The starting design is an antibody Fv modelled against a bacterial arsenate reductase. Every structure here, and every gain, loss or tie in binding, is a computational estimate rather than a measurement.

Target: MTQATIYHNPRCSKSRKTLQILQDQGISIHEIRYLETPPTRDELGALCQAMAIEPQQLIRTGESLFKELGLSITDPKSRIEWLSILVDNPKLIERPIVRVCEQVVIGRPPEKVLSIL

Starting design: VH: DVQLQESGPSLVKPSQTLSLTCSVTGDAVSNLRWSWIRKFPGNRLEYMGFVDVNGDTSYNPSLKSRISITRDTSKNQYYLDLNSVTTEDTATYYCANPLLGYWGQGTLVTVSA VL: DIVLTQSPATLSVTPGNSVSLSCRASQSVDIFLHWYQQKSHESPRLLIKYTSVLESGIPSRFSGSGSGTDFTLSINSVETEDFGMYFCQQTFETVGTFGGGTKLEIK

This is the structural model for those sequences.
């Protein structure tokens, strides 16, 4: 059974378009509203590992909260520290994140999700 | 792999209900969205509607008062009922999940007195 | 309802030549435009999803382009197996619509 998990923000157009692509395929969808129910640090770490990226690459650096927290992606923080920052400040997490089995992508552009179906 | 097969009458009289069955093999009918699509004489395609993984339906507005799509998970089938047919409902009917590339062979249904 | 207008209705082509088929939407469908081939006595065959994503197993001579309201299916060096009907479909709406089709025939 194919099931897609989407870390969704309904106020984001790319997140909505990605969700629509998944719906169009007619597969089972598990939607997580990550701004209301943030992923755990371990969960977010596993998503980064599956994408072969560091947590800094998942940060929305243009988000005003990033500057308000005084953060820079060049700060000498550990992987665990960056993951904790993202979990504590989920607005900073780039979206949508989509997982199908062991594969994970960010739906930017939205049709990228087709590569893991 | 997934295979779809339409079955039902090839001839239906006007004003009656057209009832078709789609038999699904290779996956559970509850695991995917399943659609009915028809092709009229003259090669025009019409998306009729679907039943989704949750059992919820969505119908083409032009058919909304006449169409019903249901499924039976124990038989691994889903169904089309089209009420009050006219000769304009003569078409080849397909069961499908079009964007996953799954199509039945199609069944021609003629509506005639 | 979103109307998809395909042109031309019929396109005659000699094998080896390239062709382009047009699909125009009455309002924007963003990227939610798909292309199908249907040969005589066969079920439709998905070619292209979301404007330009080639379906697995489809020859690379097929490609799609466009956005919003104007979409094109291109076939480079048409082969004899390519003759038949071509349909566009939008899924911007929950229950999407099909275009009227273009017949690709040998000339």
């Amino acid at each position: 059974m194919t099931q897609a998990t989407i870390y969704h923000n309904p106020r984001c157009s790319k997140s909505r378009k990605t969700l629509q692509i998944l719906q169009d395929q007619g597969i089972s969808i598990h939607e997580i509203r990550y701004l209301e129910t943030p992923p755990t640090r371990d969960e977010l770490g596993a998503l980064c590992q599956a994408m072969a990226i560091e947590p800094q690459q998942l940060i929305r650096t243009g988000e005003s909260l990033f500057k308000e927290l005084g953060l820079s992606i060049t700060d000498p923080k550990s992987r665990i520290e960056w993951l904790s920052i993202l979990v504590d400040n989920p607005k900073l997490i780039e979206r949508p994140i989509v997982r199908v089995c062991e594969q994970v992508v960010i739906g930017r552009p939205p049709e990228k999700v087709l590569s893991i179906l | 792999d997934v295979q779809l097969q339409e079955s039902g009458p090839s001839l239906v009289k006007p004003s009656q209900t057209l009832s078709l069955t789609c038999s699904v093999t290779g996956d559970a009918v509850s695991n995917l969205r399943w659609s009915w699509i028809r092709k009229f004489p003259g090669n025009r395609l019409e998306y009729m509607g679907f039943v989704d993984v949750n059992g919820d339906t969505s119908y083409n507005p032009s058919l909304k008062s006449r169409i019903s799509i249901t499924r039976d998970t124990s038989k691994n089938q889903y169904y089309l009922d089209l009420n009050s047919v006219t000769t304009e409902d003569t078409a080849t009917y397909y069961c499908a999940n079009p964007l996953l590339g799954y199509w039945g062979q199609g069944t021609l249904v003629t509506v005639s007195a | 309802d979103i109307v998809l207008t395909q042109s031309p209705a019929t396109l005659s082509v000699t094998p080896g030549n390239s062709v382009s088929l047009s699909c125009r939407a009455s309002q924007s469908v963003d990227i939610f435009l798909h292309w199908y081939q249907q040969k005589s006595h066969e079920s439709p065959r998905l070619l292209i999803k979301y404007t330009s994503v080639l379906e697995s197993g489809i020859p690379s001579r097929f490609s799609g382009s466009g956005s919003g309201t104007d979409f094109t299916l291109s076939i480079n060096s048409v082969e004899t197996e390519d003759f038949g009907m071509y349909f566009c479909q939008q899924t911007f709406e929950t229950v999407g619509t099909f275009g009227g089709g273009t017949k690709l025939e040998i000339k």

Numbering runs sequentially along each chain, not by an antibody scheme.

The light chain sits on a helical face of the target. Light-chain D30 forms a salt bridge with target K17, F32 lies against target K17 and Q20, and T91 hydrogen-bonds to target Q20 and D24. Light-chain Y50 covers target I21 and L114 and hydrogen-bonds to target D24 and Q25. The heavy chain meets the adjoining loop and strand, with its R33 bonding to the target backbone at Q23 and G26.

## Light-chain F32L

The first mutant, light-chain F32L, is predicted to be strongly affinity-reducing. The CDR-L1 phenylalanine rests on target K17 and Q20, but with leucine no reliable pose emerges. A flat ring may cover those long side chains in a way that a smaller, branched group cannot.

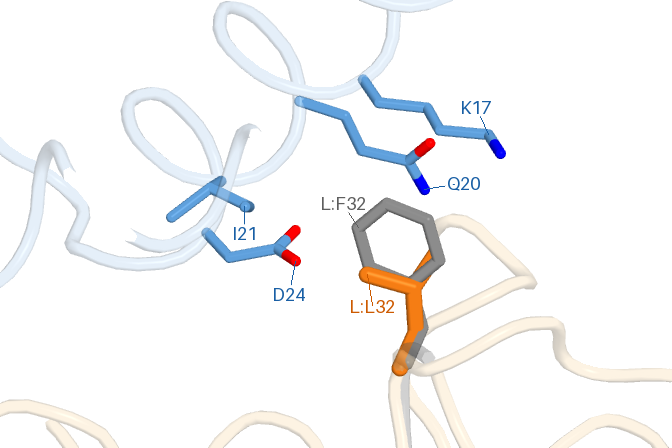
Light-chain F32L near target K17, Q20, I21 and D24, with the old side chain gray, the new one orange and target residues blue. These views use one predicted model apiece and draw its polar contacts as dashes; only those that persist from model to model count as bonds in the text.

## Light-chain I31M/F92V

With light-chain I31M/F92V in place, the target is predicted to be engaged better than by the starting design. In CDR-L1, flexible methionine keeps isoleucine's contact with target E111. In CDR-L3, valine only grazes target Q20, losing a backbone hydrogen bond, and light-chain D30 also loses its packing on target K17. These contacts don't explain the gain. Both mutations carry forward as the running best.

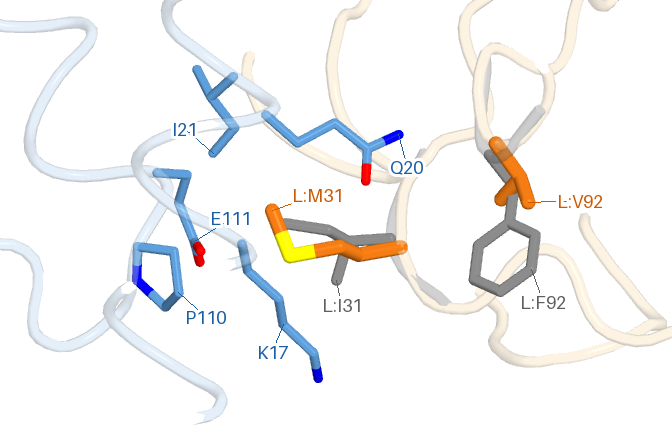
Light-chain I31M/F92V near target K17, Q20, I21, P110 and E111.

## Heavy-chain L99R

The heavy-chain L99R mutant is expected to bind less avidly than the running best. Leucine in CDR-H3 leans on target D24. Arginine reaches target Q25 as well, but forms no salt bridge with the aspartate. Heavy-chain L100 and light-chain K49 both lose hold of that glutamine, suggesting that the longer side chain disturbs its neighbours.

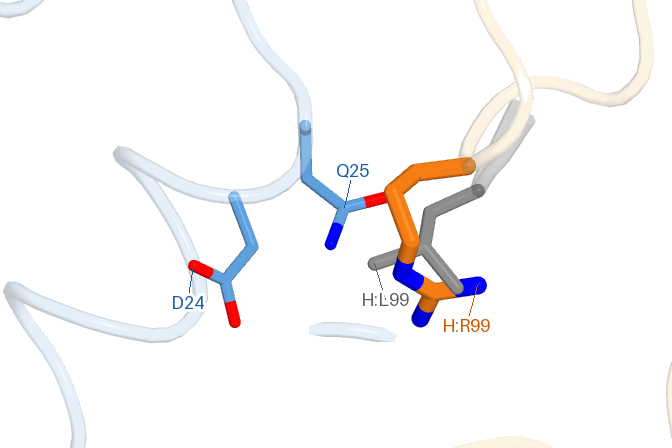
Heavy-chain L99R beside target D24 and Q25.

## Heavy-chain R33I, light-chain F32L

Heavy-chain R33I with light-chain F32L is classed as strongly affinity-reducing in the prediction. The mutations replace the CDR-H1 arginine that grips the target backbone and the ring over target K17 and Q20, and no dependable pose results. F32L did that alone, so the effect of R33I is unknown.

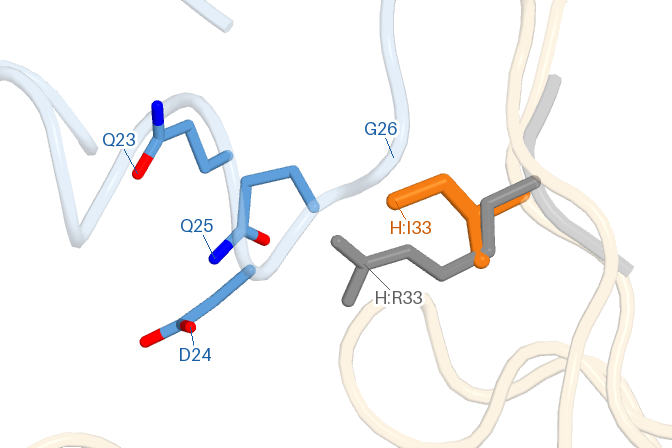
Heavy-chain R33I, laid onto the earlier design's pose, near target Q23 to G26.

## Heavy-chain L99I, light-chain T91S

With heavy-chain L99I and light-chain T91S, modelled engagement is worse than for the running best. Serine retains a hydroxyl and threonine's bonds to target Q20 and D24, while isoleucine only skims target D24 and Q25. Light-chain D30 regains packing on target K17, but the heavy chain loses packing along target G26 to S28. That loosening may explain the drop, though either mutation could cause it.

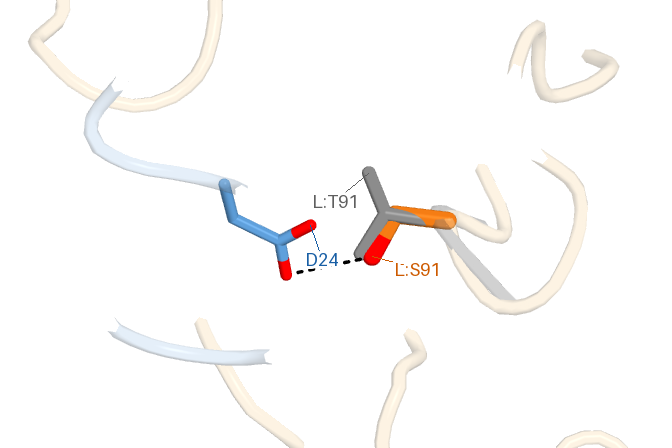
Light-chain T91S beside target D24.

## Light-chain M31I/V92T

Light-chain M31I/V92T is expected to bind less avidly than the running best. Methionine's packing on target E111 gives way to faint isoleucine contacts with target I21 and E111. Threonine, like valine, just brushes target Q20. The visible change is at position 31, but the mutations are not separated here.

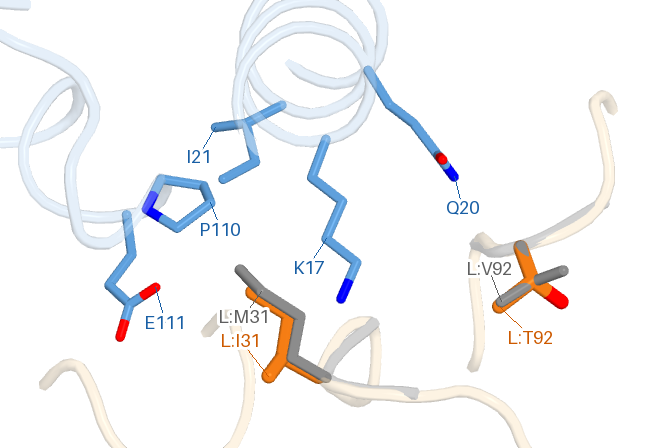
Light-chain M31I/V92T near target Q20, I21, P110 and E111.

## Light-chain D30G/K49R

The prediction for light-chain D30G/K49R is a large loss of affinity. At framework position 49, arginine preserves lysine's hydrogen bond to target Q25 and its packing on target L114. Glycine, however, gives up the salt bridge to target K17 and may make CDR-L1 floppier. That is a plausible cause, though K49R could contribute.

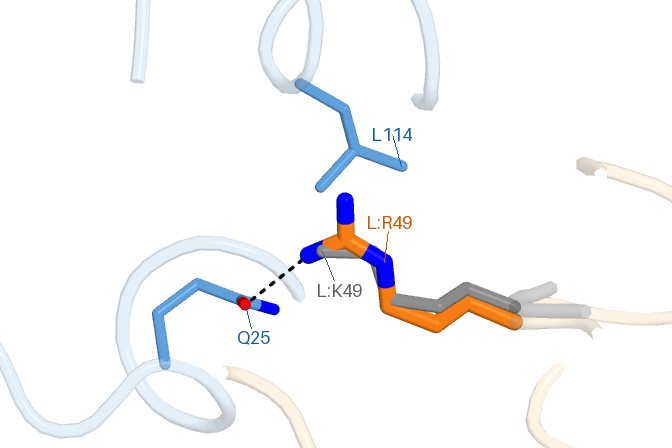
Light-chain K49R beside target Q25 and L114.

## Light-chain K49Y/Y50V

With light-chain K49Y/Y50V, predicted engagement falls far below the running best, and the pose becomes uncertain. Both original residues hydrogen-bond to target Q25 and touch target L114. Valine lacks the reach and hydroxyl of the CDR-L2 tyrosine, and placing a tyrosine next door apparently doesn't compensate.

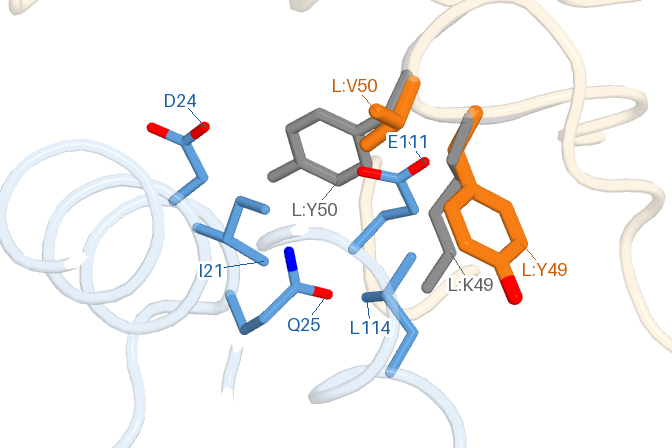
Light-chain K49Y/Y50V, laid onto the earlier design's pose, near target I21, D24, Q25 and L114.

## Heavy-chain V53L

The heavy-chain V53L mutant is predicted to bind less avidly than the running best. Valine and leucine at this CDR-H2 position both rest on target I27 and S28, so the contacts offer no explanation. The compact valine may simply fit better.

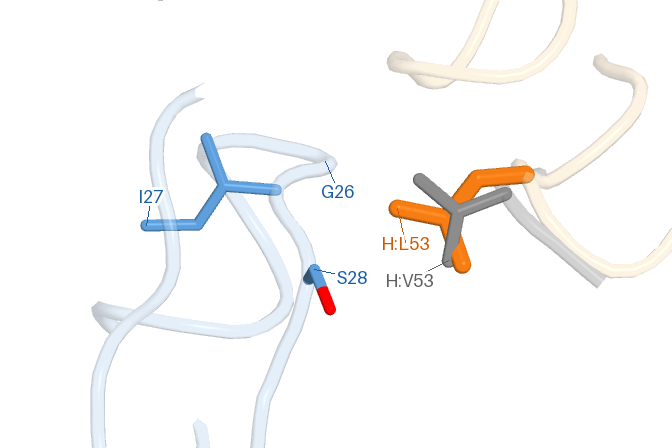
Heavy-chain V53L beside target G26, I27 and S28.

## Heavy-chain L100R

Heavy-chain L100R is predicted to be affinity-enhancing. The CDR-H3 leucine sits against target Q25, whereas arginine only brushes target Q25, I27 and L117, and light-chain K49 loses its bond to target Q25. A charged side chain may suit this loosely packed spot, but no new contact clearly accounts for the gain. L100R joins I31M/F92V in the running best.

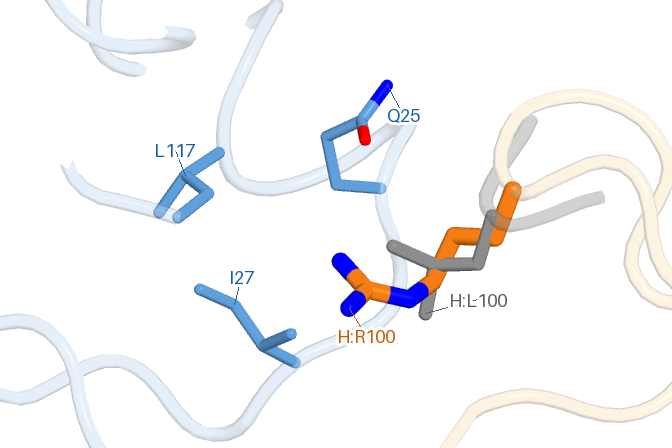
Heavy-chain L100R near target Q25, I27 and L117.

## Heavy-chain N31I/V53K

With heavy-chain N31I/V53K, the target is predicted to be engaged far worse than by the running best. In CDR-H1, asparagine's packing on target M1 becomes a scatter of glancing isoleucine contacts. Lysine keeps valine's partners, target I27 and S28, but heavy-chain R33 stops packing on target G26. Together the mutations may unseat the heavy chain from this loop.

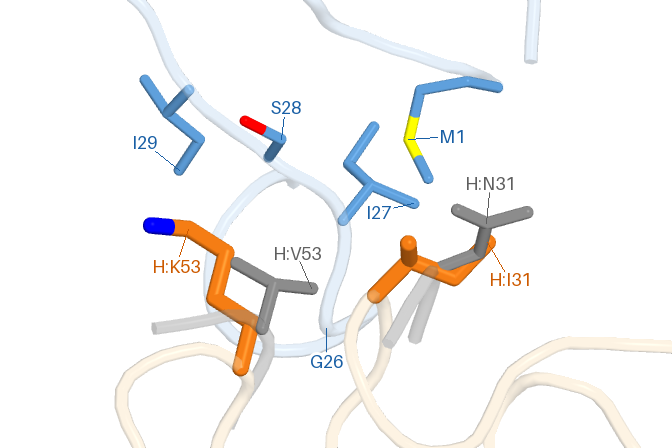
Heavy-chain N31I/V53K near target M1 and G26 to I29.

## Light-chain D30S

The light-chain D30S mutant is expected to bind less avidly than the running best. Aspartate both packs and pairs with target K17, while the short, neutral serine hardly reaches it. This fits the earlier glycine result and suggests that the negative charge matters.

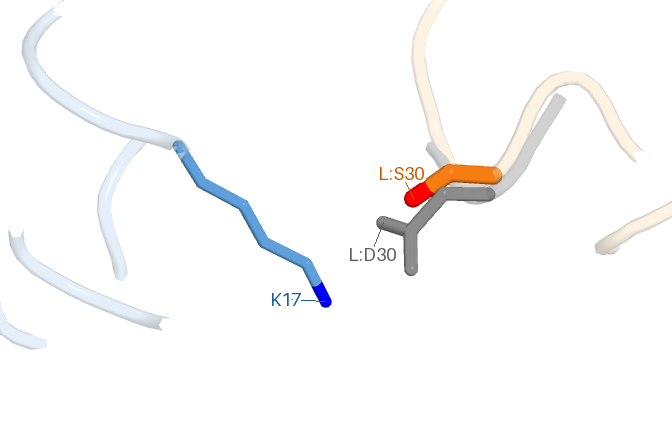
Light-chain D30S beside target K17.

## Heavy-chain L32Y, light-chain F32I

Heavy-chain L32Y with light-chain F32I is computed to be strongly affinity-reducing. A bulky tyrosine replaces the leucine against target I27, and isoleucine replaces the ring over target K17 and Q20. No convincing pose is found. The result echoes F32L, but L32Y may share the responsibility.

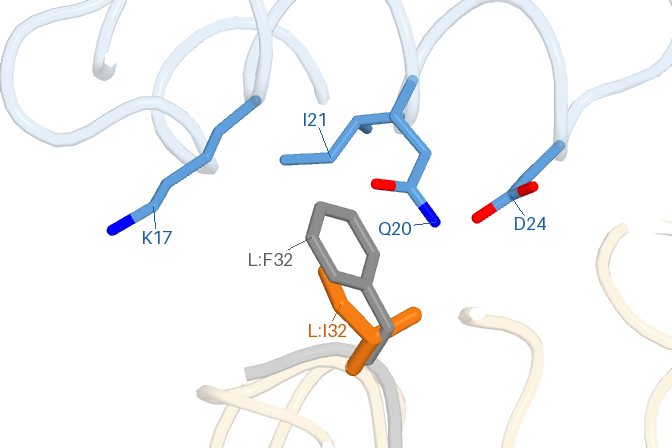
Light-chain F32I near target K17, Q20, I21 and D24.

## Light-chain F32Y

With light-chain F32Y, modelled engagement is far worse than for the running best. Tyrosine stays on target Q20 but trades packing on target K17 for a hydrogen bond to its backbone. Light-chain M31 shifts from target E111 to I21. A ring alone is evidently not enough, and the extra hydroxyl may disrupt a close fit.

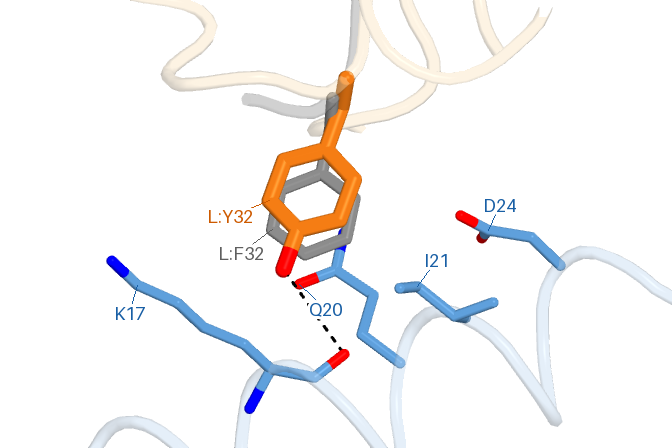
Light-chain F32Y near target K17, Q20, I21 and D24.

## Heavy-chain V53T, light-chain Y50I

The mutant combining heavy-chain V53T and light-chain Y50I is predicted to bind far less avidly than the running best. The Fv lands elsewhere: threonine leaves target I27 and S28 to bond with target D88, and isoleucine meets target R33 and E36. Losing tyrosine's bonds to target D24 and Q25 may unmoor it, though neither mutation is tested alone.

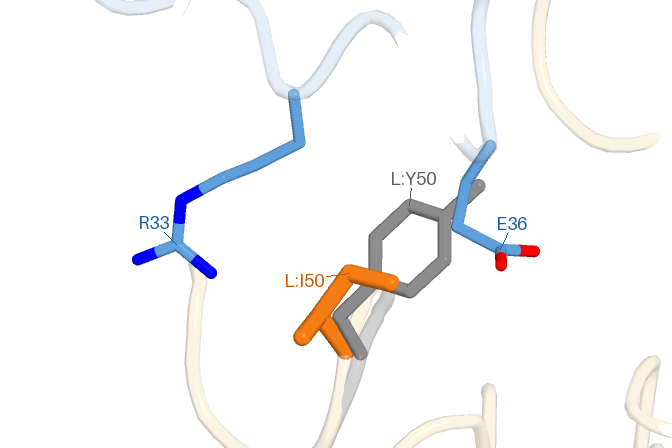
Light-chain Y50I near target R33 and E36, with the old binder laid onto the new pose.

## Heavy-chain L99Y, light-chain Y50P

Heavy-chain L99Y with light-chain Y50P is predicted to reduce affinity sharply. The new tyrosine extends leucine's contact from target D24 to Q25. Proline, though, has no hydroxyl to bond with either residue and scarcely meets target I21 and L114. Every mutant lacking light-chain Y50 fares much worse, although each carries a second mutation.

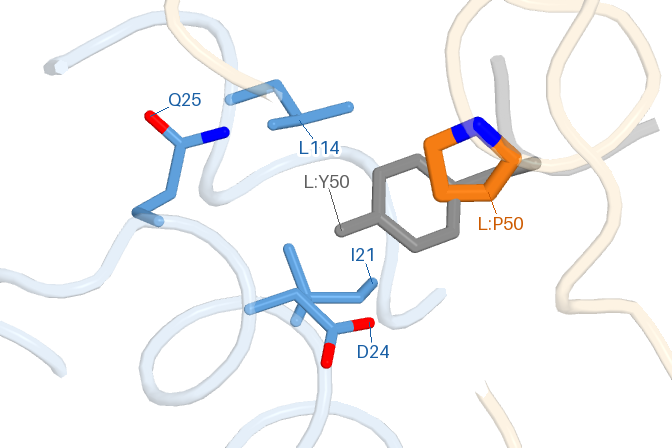
Light-chain Y50P near target I21, D24, Q25 and L114.

## Light-chain V92T

With light-chain V92T, the target is predicted to be engaged about as well as by the running best, which stays unchanged. The similarly shaped valine and threonine both only graze target Q20. This suggests that M31I drove the loss in M31I/V92T, although that mutant lacked heavy-chain L100R.

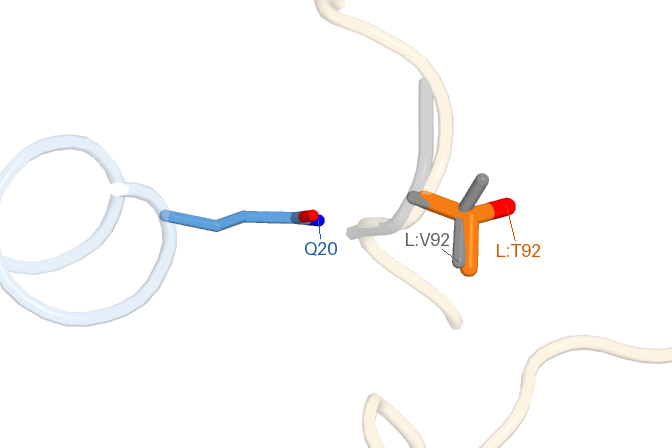
Light-chain V92T beside target Q20.

## What this target wants

The best design overall carries light-chain I31M/F92V and heavy-chain L100R. It has a confidently modelled interface and is predicted to bind far better than the start.

Final design: VH: DVQLQESGPSLVKPSQTLSLTCSVTGDAVSNLRWSWIRKFPGNRLEYMGFVDVNGDTSYNPSLKSRISITRDTSKNQYYLDLNSVTTEDTATYYCANPLRGYWGQGTLVTVSA VL: DIVLTQSPATLSVTPGNSVSLSCRASQSVDMFLHWYQQKSHESPRLLIKYTSVLESGIPSRFSGSGSGTDFTLSINSVETEDFGMYFCQQTVETVGTFGGGTKLEIK

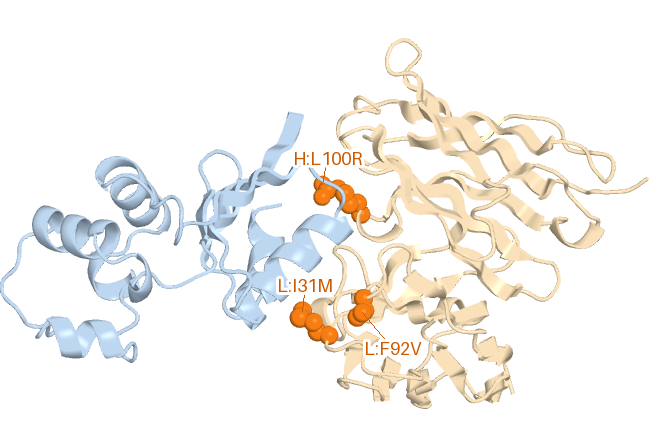
The final complex, with the target pale blue, the binder pale orange and side chains that differ from the start as orange spheres.

The predictions favor a light chain fitted closely to the target's helices. That means an acidic D30 facing target K17, phenylalanine at 32 over target K17 and Q20, and tyrosine at 50 spanning hydrophobic target I21 and L114 and polar D24 and Q25. Light-chain position 31 appears to prefer methionine, against target P110 and E111, while 92 accepts valine or threonine.

On the heavy chain, they favor leucine at 99 against target D24, compact valine at 53 against target I27 and S28, and arginine at the loosely contacting position 100. Heavy-chain R33 and light-chain T91 retain their hydrogen bonds, though neither was changed alone.

They argue against neutralizing light-chain D30, replacing light-chain F32 or Y50, and enlarging heavy-chain V53 or L99. Even a swap as conservative as phenylalanine to tyrosine can carry a large predicted cost here.